User: A phenylalanine on one helix of the bacterial phosphocarrier protein HPr offers its ring to a nanobody. What surrounds it?

Target sequence: MPQQRVVRSIIVADPQGLHLRQAAECARVAAQFQCQISLKYGDRQAEDCRSPFDILQLGAGYGAEIIIEAVGPDAEQAVREIADILTSSYPA

Starting nanobody: QVQLVESGGGLVQTGDSLRLSCAASGRTFSIEVMGWFRQAPGKERELVAAIMWSGDSTYYADFAKGRFTISRDNAKNMLYLRMSSLKPEDTAVYYCAALREDNYGDWKTDFDYWGQGTQVTVSS

Folding the sequences together gives this model.
């Protein structure tokens, strides 16, 4: 399969911003794909969506624009699933 | 309920190494992250290192990188902090802490469970 590069922008929807539950879920889901997935918030970047601490250190609050980039054979599906997680809201 | 008990603190000299231990007990299945914090007199408590309770991801504060190592032994419900090249600035009470997966607070400060702390004193 040719390698795909997929880029998508999303807005953080949880009123508490990106938090541990989302970061851990992103890491678990990203491990199912064979692409490299990165997240960018302003001038900060998490180069390994498989590390919850790197995602959390973005410091993205409610309404933050996150750029998701995936490179690999399953990049389109990976971006869709990561975007779904990052745009979810969780109960307090 | 999770209980955390630290041990291994003491008085050491600059350049020494020291290993802290934390025994966790109770309903530990909901724990997502374990961490070590420290609080020096007159300062706010600060995160030293954190580790995912499953998997291998770790975090270190800048002052700890290259000198401190966090590790765990899930079979024994133990968390460790190996500290090397200790400096007087590392003098503090060190706390073991645990963060549940459903905690929405600041992951660097708002842990759910805390030990009572163990004193580390580094003389010059």
């Amino acid at each position: 399969m040719p390698q795909q590069r997929v880029v998508r922008s999303i807005i953080v929807a949880d009123p508490q911003g990106l938090h541990l539950r989302q970061a851990a879920e992103c890491a678990r889901v990203a491990a199912q794909f064979q692409c490299q997935i990165s997240l960018k918030y302003g001038d900060r970047q998490a180069e390994d969506c498989r590390s919850p601490f790197d995602i959390l250190q973005l410091g993205a609050g409610y309404g933050a624009e996150i750029i998701i980039e995936a490179v690999g054979p399953d990049a389109e599906q990976a971006v869709r699933e990561i975007a779904d997680i990052l745009t979810s809201s969780y109960p307090a | 309920q999770v209980q955390l008990v630290e041990s291994g603190g003491g008085l050491v000299q600059t350049g020494d190494s020291l290993r802290l231990s934390c025994a966790a007990s109770g309903r530990t299945f909901s724990i997502e992250v374990m961490g070590w914090f420290r609080q020096a007199p007159g300062k706010e408590r600060e995160l030293v290192a954190a580790i995912m309770w499953s998997g291998d991801s770790t975090y270190y504060a800048d002052f700890a990188k290259g000198r401190f190592t966090i590790s765990r032994d899930n079979a024994k419900n133990m968390l460790y902090l190996r500290m090397s090249s200790l400096k007087p600035e590392d003098t503090a009470v060190y706390y073991c802490a645990a963060l549940r997966e459903d905690n929405y607070g600041d992951w660097k400060t708002d842990f759910d469970y805390w030990g009572q702390g163990t004193q580390v004193t580094v003389s010059s």

Reply: That is HPr's F53, with P52, L56 and Q57 beside it and L20, R21 and R28 on another helical stretch. The nanobody's V33, A50, M52, S57, Y59 and W107 gather around the ring, numbered sequentially along the chain rather than by an antibody scheme. All structures and outcomes here are computed, and no affinity has been measured.

User: Call the best design so far the template. What does the nanobody mutation V33F do to it?

Reply: Predicted affinity is essentially unchanged, so the template stays. In CDR1, V33 touches HPr's L20 and F53, and phenylalanine also reaches P52 and L56. The nanobody's S57 gains a hydrogen bond to HPr's R50 backbone, but its Y59 loses the target's Q57, so gains and losses may cancel.

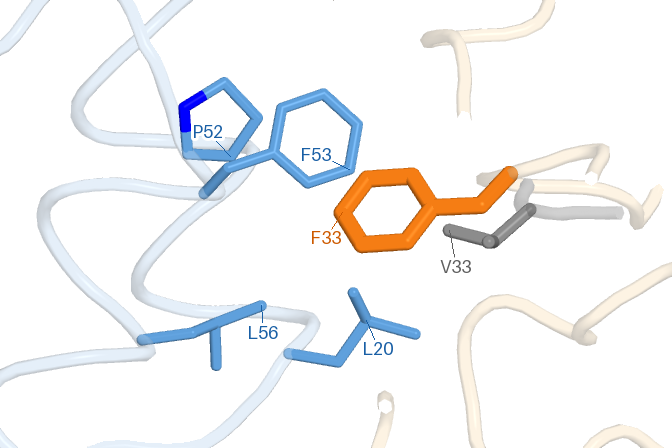
V33F near HPr's L20, P52, F53 and L56, with the old side chain gray, the new one orange and target residues blue. Here and below, any dashes link polar atoms that lie close in one sampled model; the text counts only contacts that most of the models share.

User: What about S57A+K108V?

Reply: Predicted affinity decreases, and the pair is dropped. In CDR2, alanine keeps serine's contact with HPr's F53, while valine in CDR3 loses lysine's faint touch on the target's Q57. Losing a hydroxyl or a charge might matter, but these contacts give no clear explanation.

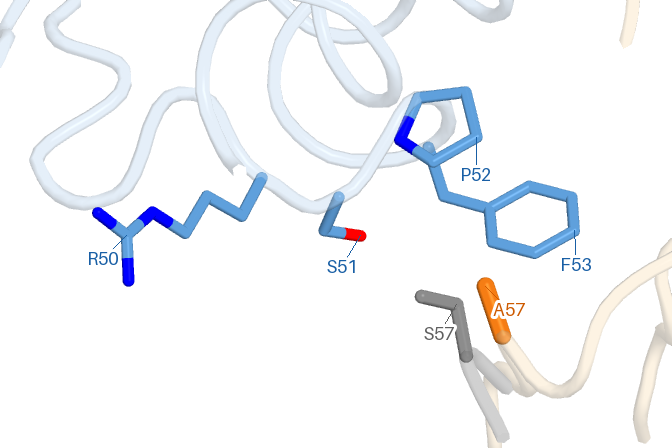
S57A beside HPr's R50, S51, P52 and F53.

User: And S57N+T58S+W107I?

Reply: Predicted affinity decreases sharply, and the complex can no longer be modelled reliably. In the template, W107 lies against HPr's F53, L56 and Q57, a surface isoleucine would struggle to cover. That makes it a suspect, though S57 and, marginally, T58 also meet the target's F53.

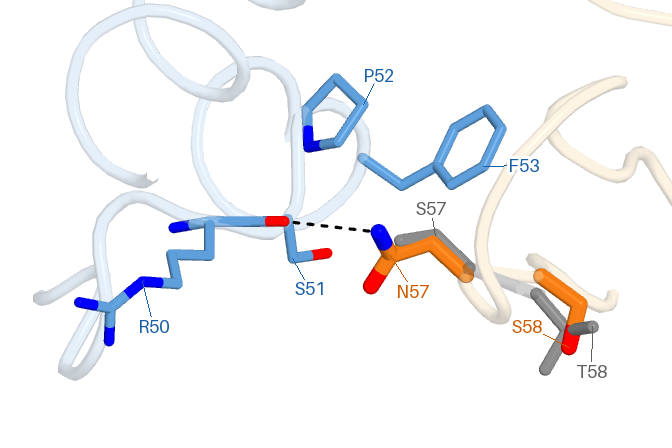
S57N and T58S near HPr's R50, S51, P52 and F53.

User: How does E32N+S57W fare?

Reply: It brings a large decrease in predicted affinity, with no trustworthy placement of the nanobody. Asparagine lacks the charge behind E32's salt bridge to HPr's R28, and tryptophan may crowd the spot where serine meets the target's F53. Either could be responsible.

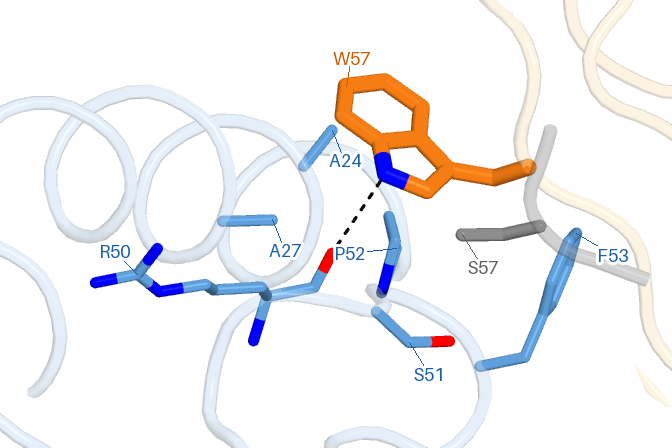
S57W with HPr's A24, A27, R50, S51, P52 and F53.

User: What happens with Y104K?

Reply: Predicted affinity increases, and this becomes the template. The CDR3 tyrosine rests against HPr's Q16, H19, R21, Y90 and A92, hydrogen bonding to R21 and the P91 backbone. Lysine keeps Q16, H19 and Y90, bonds to the Y90 backbone and forms a salt bridge with the target's D14. That charge pairing probably outweighs the lost ring contacts.

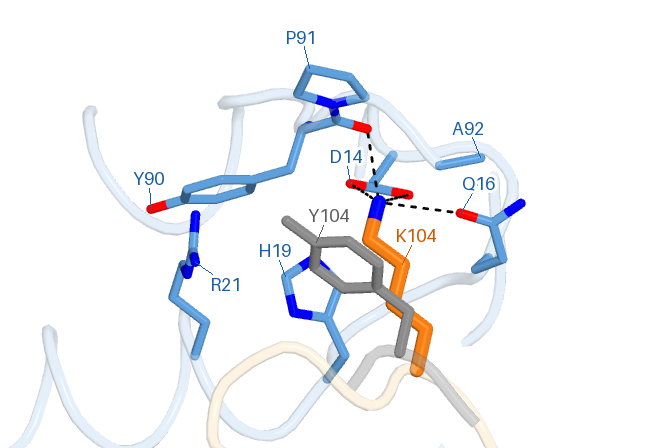
Y104K among HPr's D14, Q16, H19, R21, Y90, P91 and A92.

User: With K104 in place, what about I51Y+S54A+E101M?

Reply: Predicted affinity increases again, and all three are carried forward. Alanine in CDR2 settles against HPr's A24 and R28, where serine has no lasting contact. Methionine in CDR3 keeps glutamate's contact with the target's R21 and adds A24, while position 51 only grazes F53 either way. The nanobody's E32 and M52 also reach A24, and M52 gains L20. Closer nonpolar packing along this helix is a plausible cause, though no single mutation can be credited.

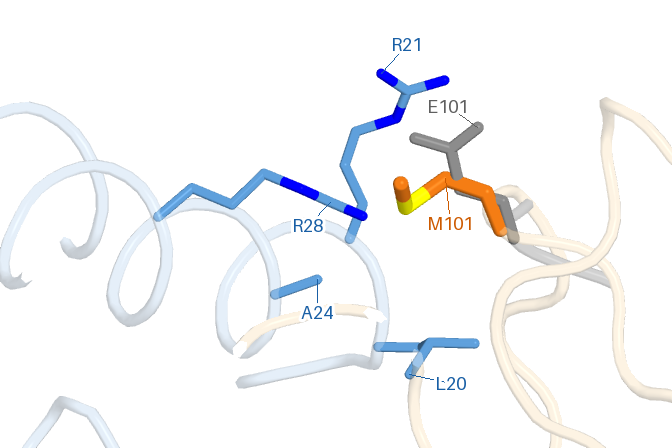
E101M beside HPr's L20, R21, A24 and R28.

User: What does V33I+Y59V do?

Reply: Predicted affinity decreases steeply, so the template stands. Isoleucine keeps valine's partners, HPr's L20 and F53. At CDR2 position 59, valine still touches the target's F53 but misses Q57, which tyrosine reaches. The shorter side chain may be the problem, although isoleucine's branched shape could contribute.

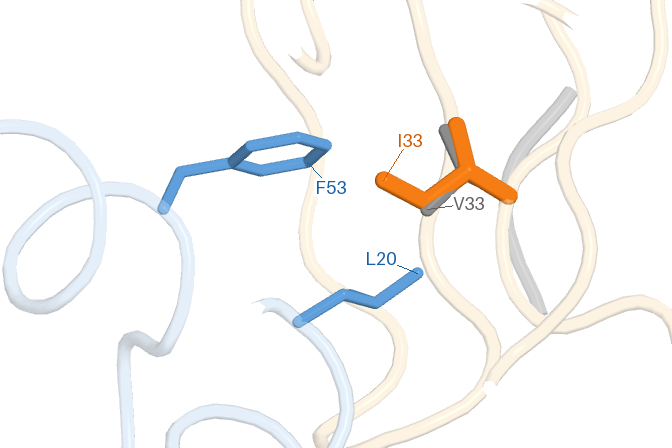
V33I next to HPr's L20 and F53.

User: And V33F+Y59L+N103G?

Reply: The decrease in predicted affinity is large, and no dependable binding arrangement emerges. V33F alone is neutral in the starting design, which points tentatively to the others. Leucine removes the ring that meets HPr's F53 and Q57, and glycine may loosen CDR3, where N103 only brushes the target's L20.

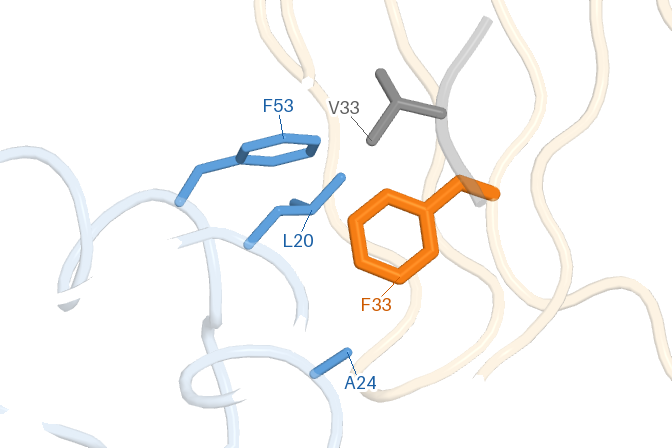
V33F with HPr's L20, A24 and F53.

User: How about M52R+Y59G+N103S?

Reply: Predicted affinity decreases greatly, leaving the nanobody's position uncertain. M52 in CDR2 sits among HPr's L20, A24, P52 and F53, a nonpolar setting likely to suit arginine poorly. Glycine also removes the whole Y59 side chain, and N103S alters a marginal contact, so the causes cannot be separated.

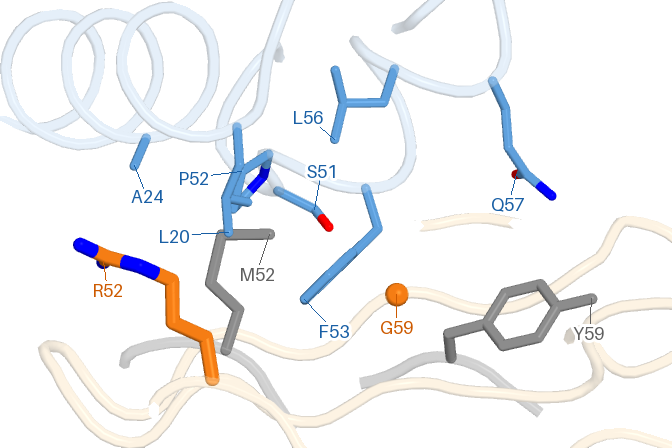
M52R and Y59G near HPr's L20, A24, P52, F53, L56 and Q57.

User: What comes of L99M+F111Y?

Reply: Predicted affinity increases, and both CDR3 mutations join the template. Methionine touches HPr's L20 just as leucine does, and neither ring at 111 holds a contact with the target. A more adaptable fit or better loop support is possible, but the contacts do not show why.

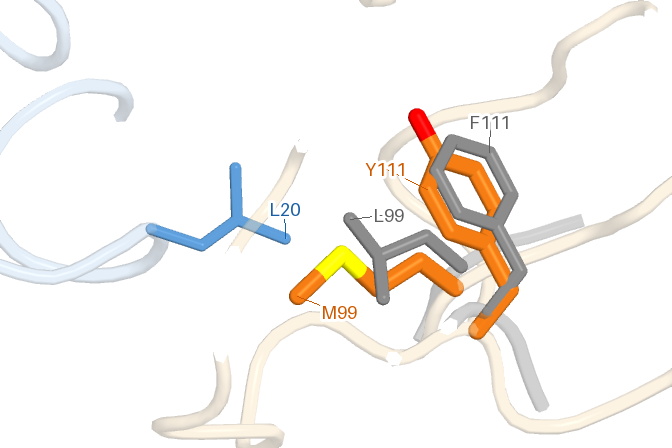
L99M and F111Y, shown with HPr's L20.

User: What does S57P do on its own?

Reply: It causes a large decrease in predicted affinity and is discarded. The template's serine now touches HPr's P52 and F53, whereas proline keeps only P52. Proline restricts the backbone and lacks an amide hydrogen, so it may bend CDR2 away from the target's ring.

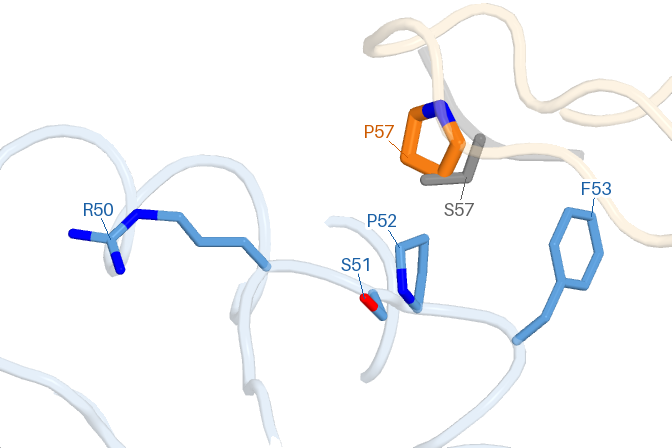
S57P beside HPr's R50, S51, P52 and F53.

User: And Y51I+M101Y?

Reply: Predicted affinity decreases sharply. Restoring isoleucine leaves position 51 at the fringe of HPr's F53. Tyrosine at 101 loses the target's A24 and scarcely reaches R21, while the nanobody's A54 loses A24 and R28 and its M52 loses L20. A rigid ring may hold the helix away, or Y51 may be shaping CDR2.

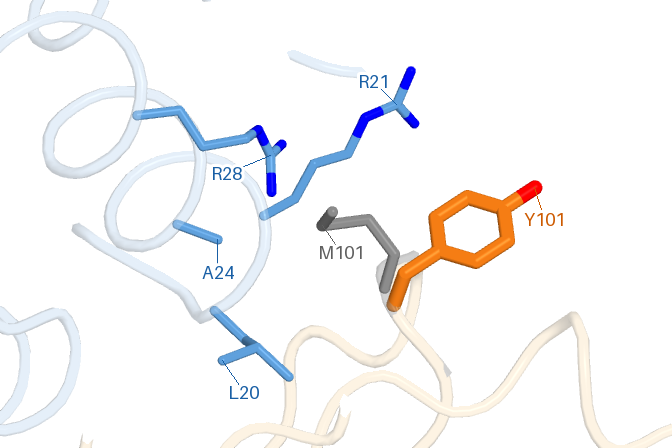
M101Y near HPr's L20, R21, A24 and R28.

User: What about G55F+T58I?

Reply: Here predicted affinity decreases by a wide margin. Phenylalanine in CDR2 meets HPr's A24, A27, R28 and P52, where glycine hardly touches the target, and position 58 stays peripheral. However, the nanobody's E32 loses its salt bridge to R28, and both E32 and M52 lose A24. The new ring seems to displace more useful contacts.

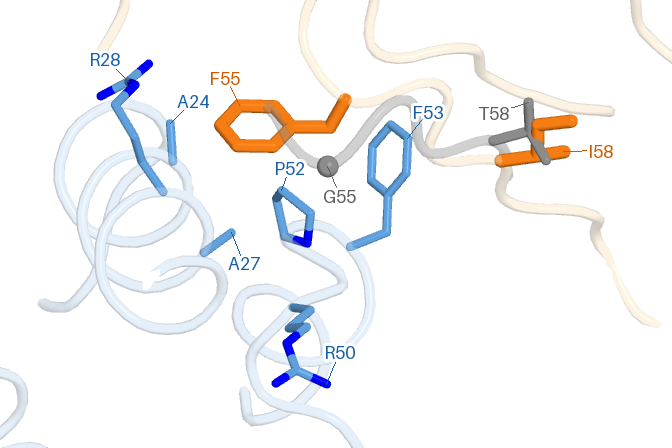
G55F and T58I with HPr's A24, A27, R28, R50, P52 and F53.

User: How does W53E+A54W+T58R fare?

Reply: Predicted affinity decreases substantially. The nanobody's W53 skims HPr's R28, and glutamate makes no stable contact despite its complementary charge. Tryptophan at 54 keeps R28 but trades the target's A24 for A27, and the nanobody's E32 also loses A24. With position 58 still marginal, excess bulk at 54 is one possible cause.

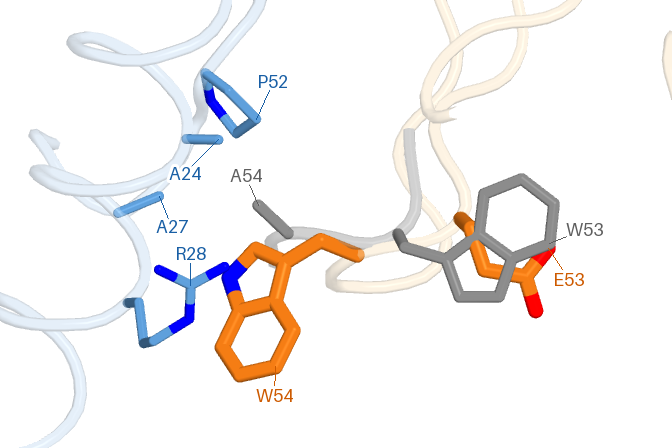
A54W and W53E near HPr's A24, A27, R28 and P52.

User: What happens with E32T+Y51H?

Reply: A large decrease in predicted affinity follows. Threonine keeps HPr's L20 but loses A24 and the salt bridge to R28, while histidine, like tyrosine, only grazes F53. The nanobody's M52 and A54 also lose A24, and A54 loses R28. Glutamate may anchor this helix, although an indirect effect of Y51H remains possible.

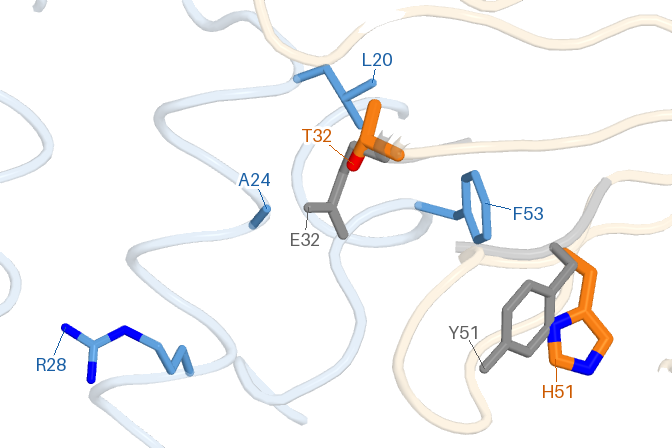
E32T and Y51H with HPr's L20, A24, R28 and F53.

User: And A54L+S57R+Y59F?

Reply: Predicted affinity decreases heavily. Arginine and phenylalanine keep their predecessors' partners around HPr's F53. Leucine keeps the target's R28 but loses A24, and the nanobody's E32 loses both A24 and its salt bridge. This again suggests crowding at 54, though the added charge or missing tyrosine hydroxyl could also cost something.

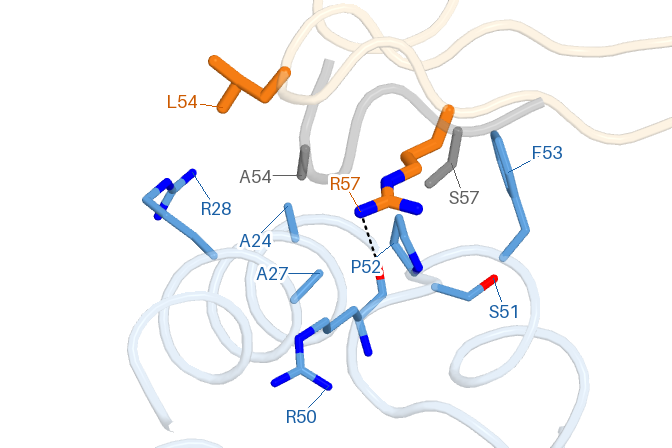
S57R and A54L near HPr's A24, A27, R28, P52 and F53.

User: What does S57N+D102N do?

Reply: Predicted affinity holds about level, so the template is kept. Asparagine at 57 retains HPr's P52 and F53, adding S51 and a hydrogen bond to the F53 backbone. Position 102 stays at the edge of the target's R21. Asparagine therefore seems tolerable at 57, which casts more suspicion on W107I or T58S in the earlier trial containing S57N.

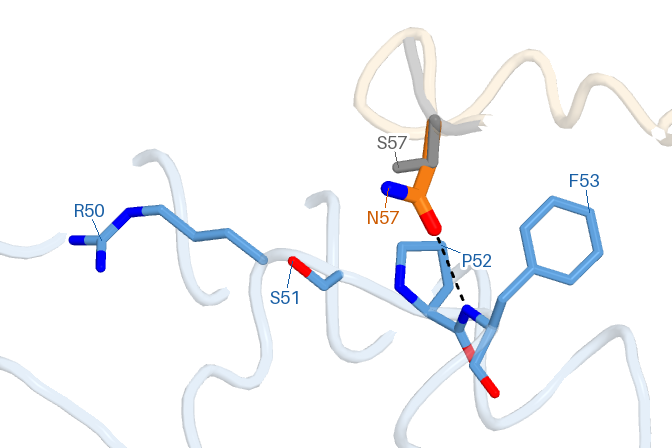
S57N beside HPr's R50, S51, P52 and F53.

User: Which design comes out best overall?

Reply: It is the template carrying I51Y+S54A+L99M+E101M+Y104K+F111Y. Its predicted affinity is far above that of the starting nanobody, and its interface is modelled with confidence.

Final nanobody: QVQLVESGGGLVQTGDSLRLSCAASGRTFSIEVMGWFRQAPGKERELVAAYMWAGDSTYYADFAKGRFTISRDNAKNMLYLRMSSLKPEDTAVYYCAAMRMDNKGDWKTDYDYWGQGTQVTVSS

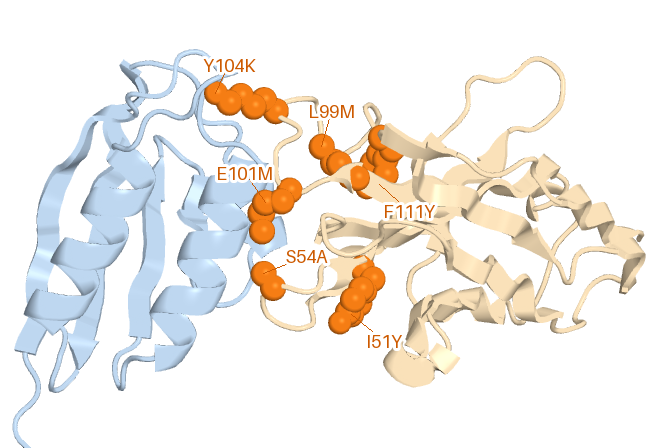
The final complex, with HPr pale blue, the nanobody pale orange and the side chains that differ from the start as orange spheres.

User: So what does this target want from a binder?

Reply: The predictions favor a largely hydrophobic cradle for HPr's F53 and L20, built from the nanobody's V33, A50, M52 and M99, with aromatic Y59 and W107 extending to the target's Q57. Nanobody position 57 suits a modest polar residue, serine or apparently asparagine. Against HPr's A24, they favor a small alanine at 54 and a flexible methionine at 101. Complementary charges flank this core, with the nanobody's E32 facing the target's R28 and K104 facing D14. Y51 and Y111 come with improved designs but have no clear interface role.

The predictions disfavor proline at nanobody position 57. Less certainly, because these mutations come in combinations, they disfavor bulk at 54 or 55, a ring at 101, a charge at 52, and losing the acid at 32 or the rings at 59 and 107. Extra contact alone is not enough, especially when it costs the fit against HPr's A24 and R28.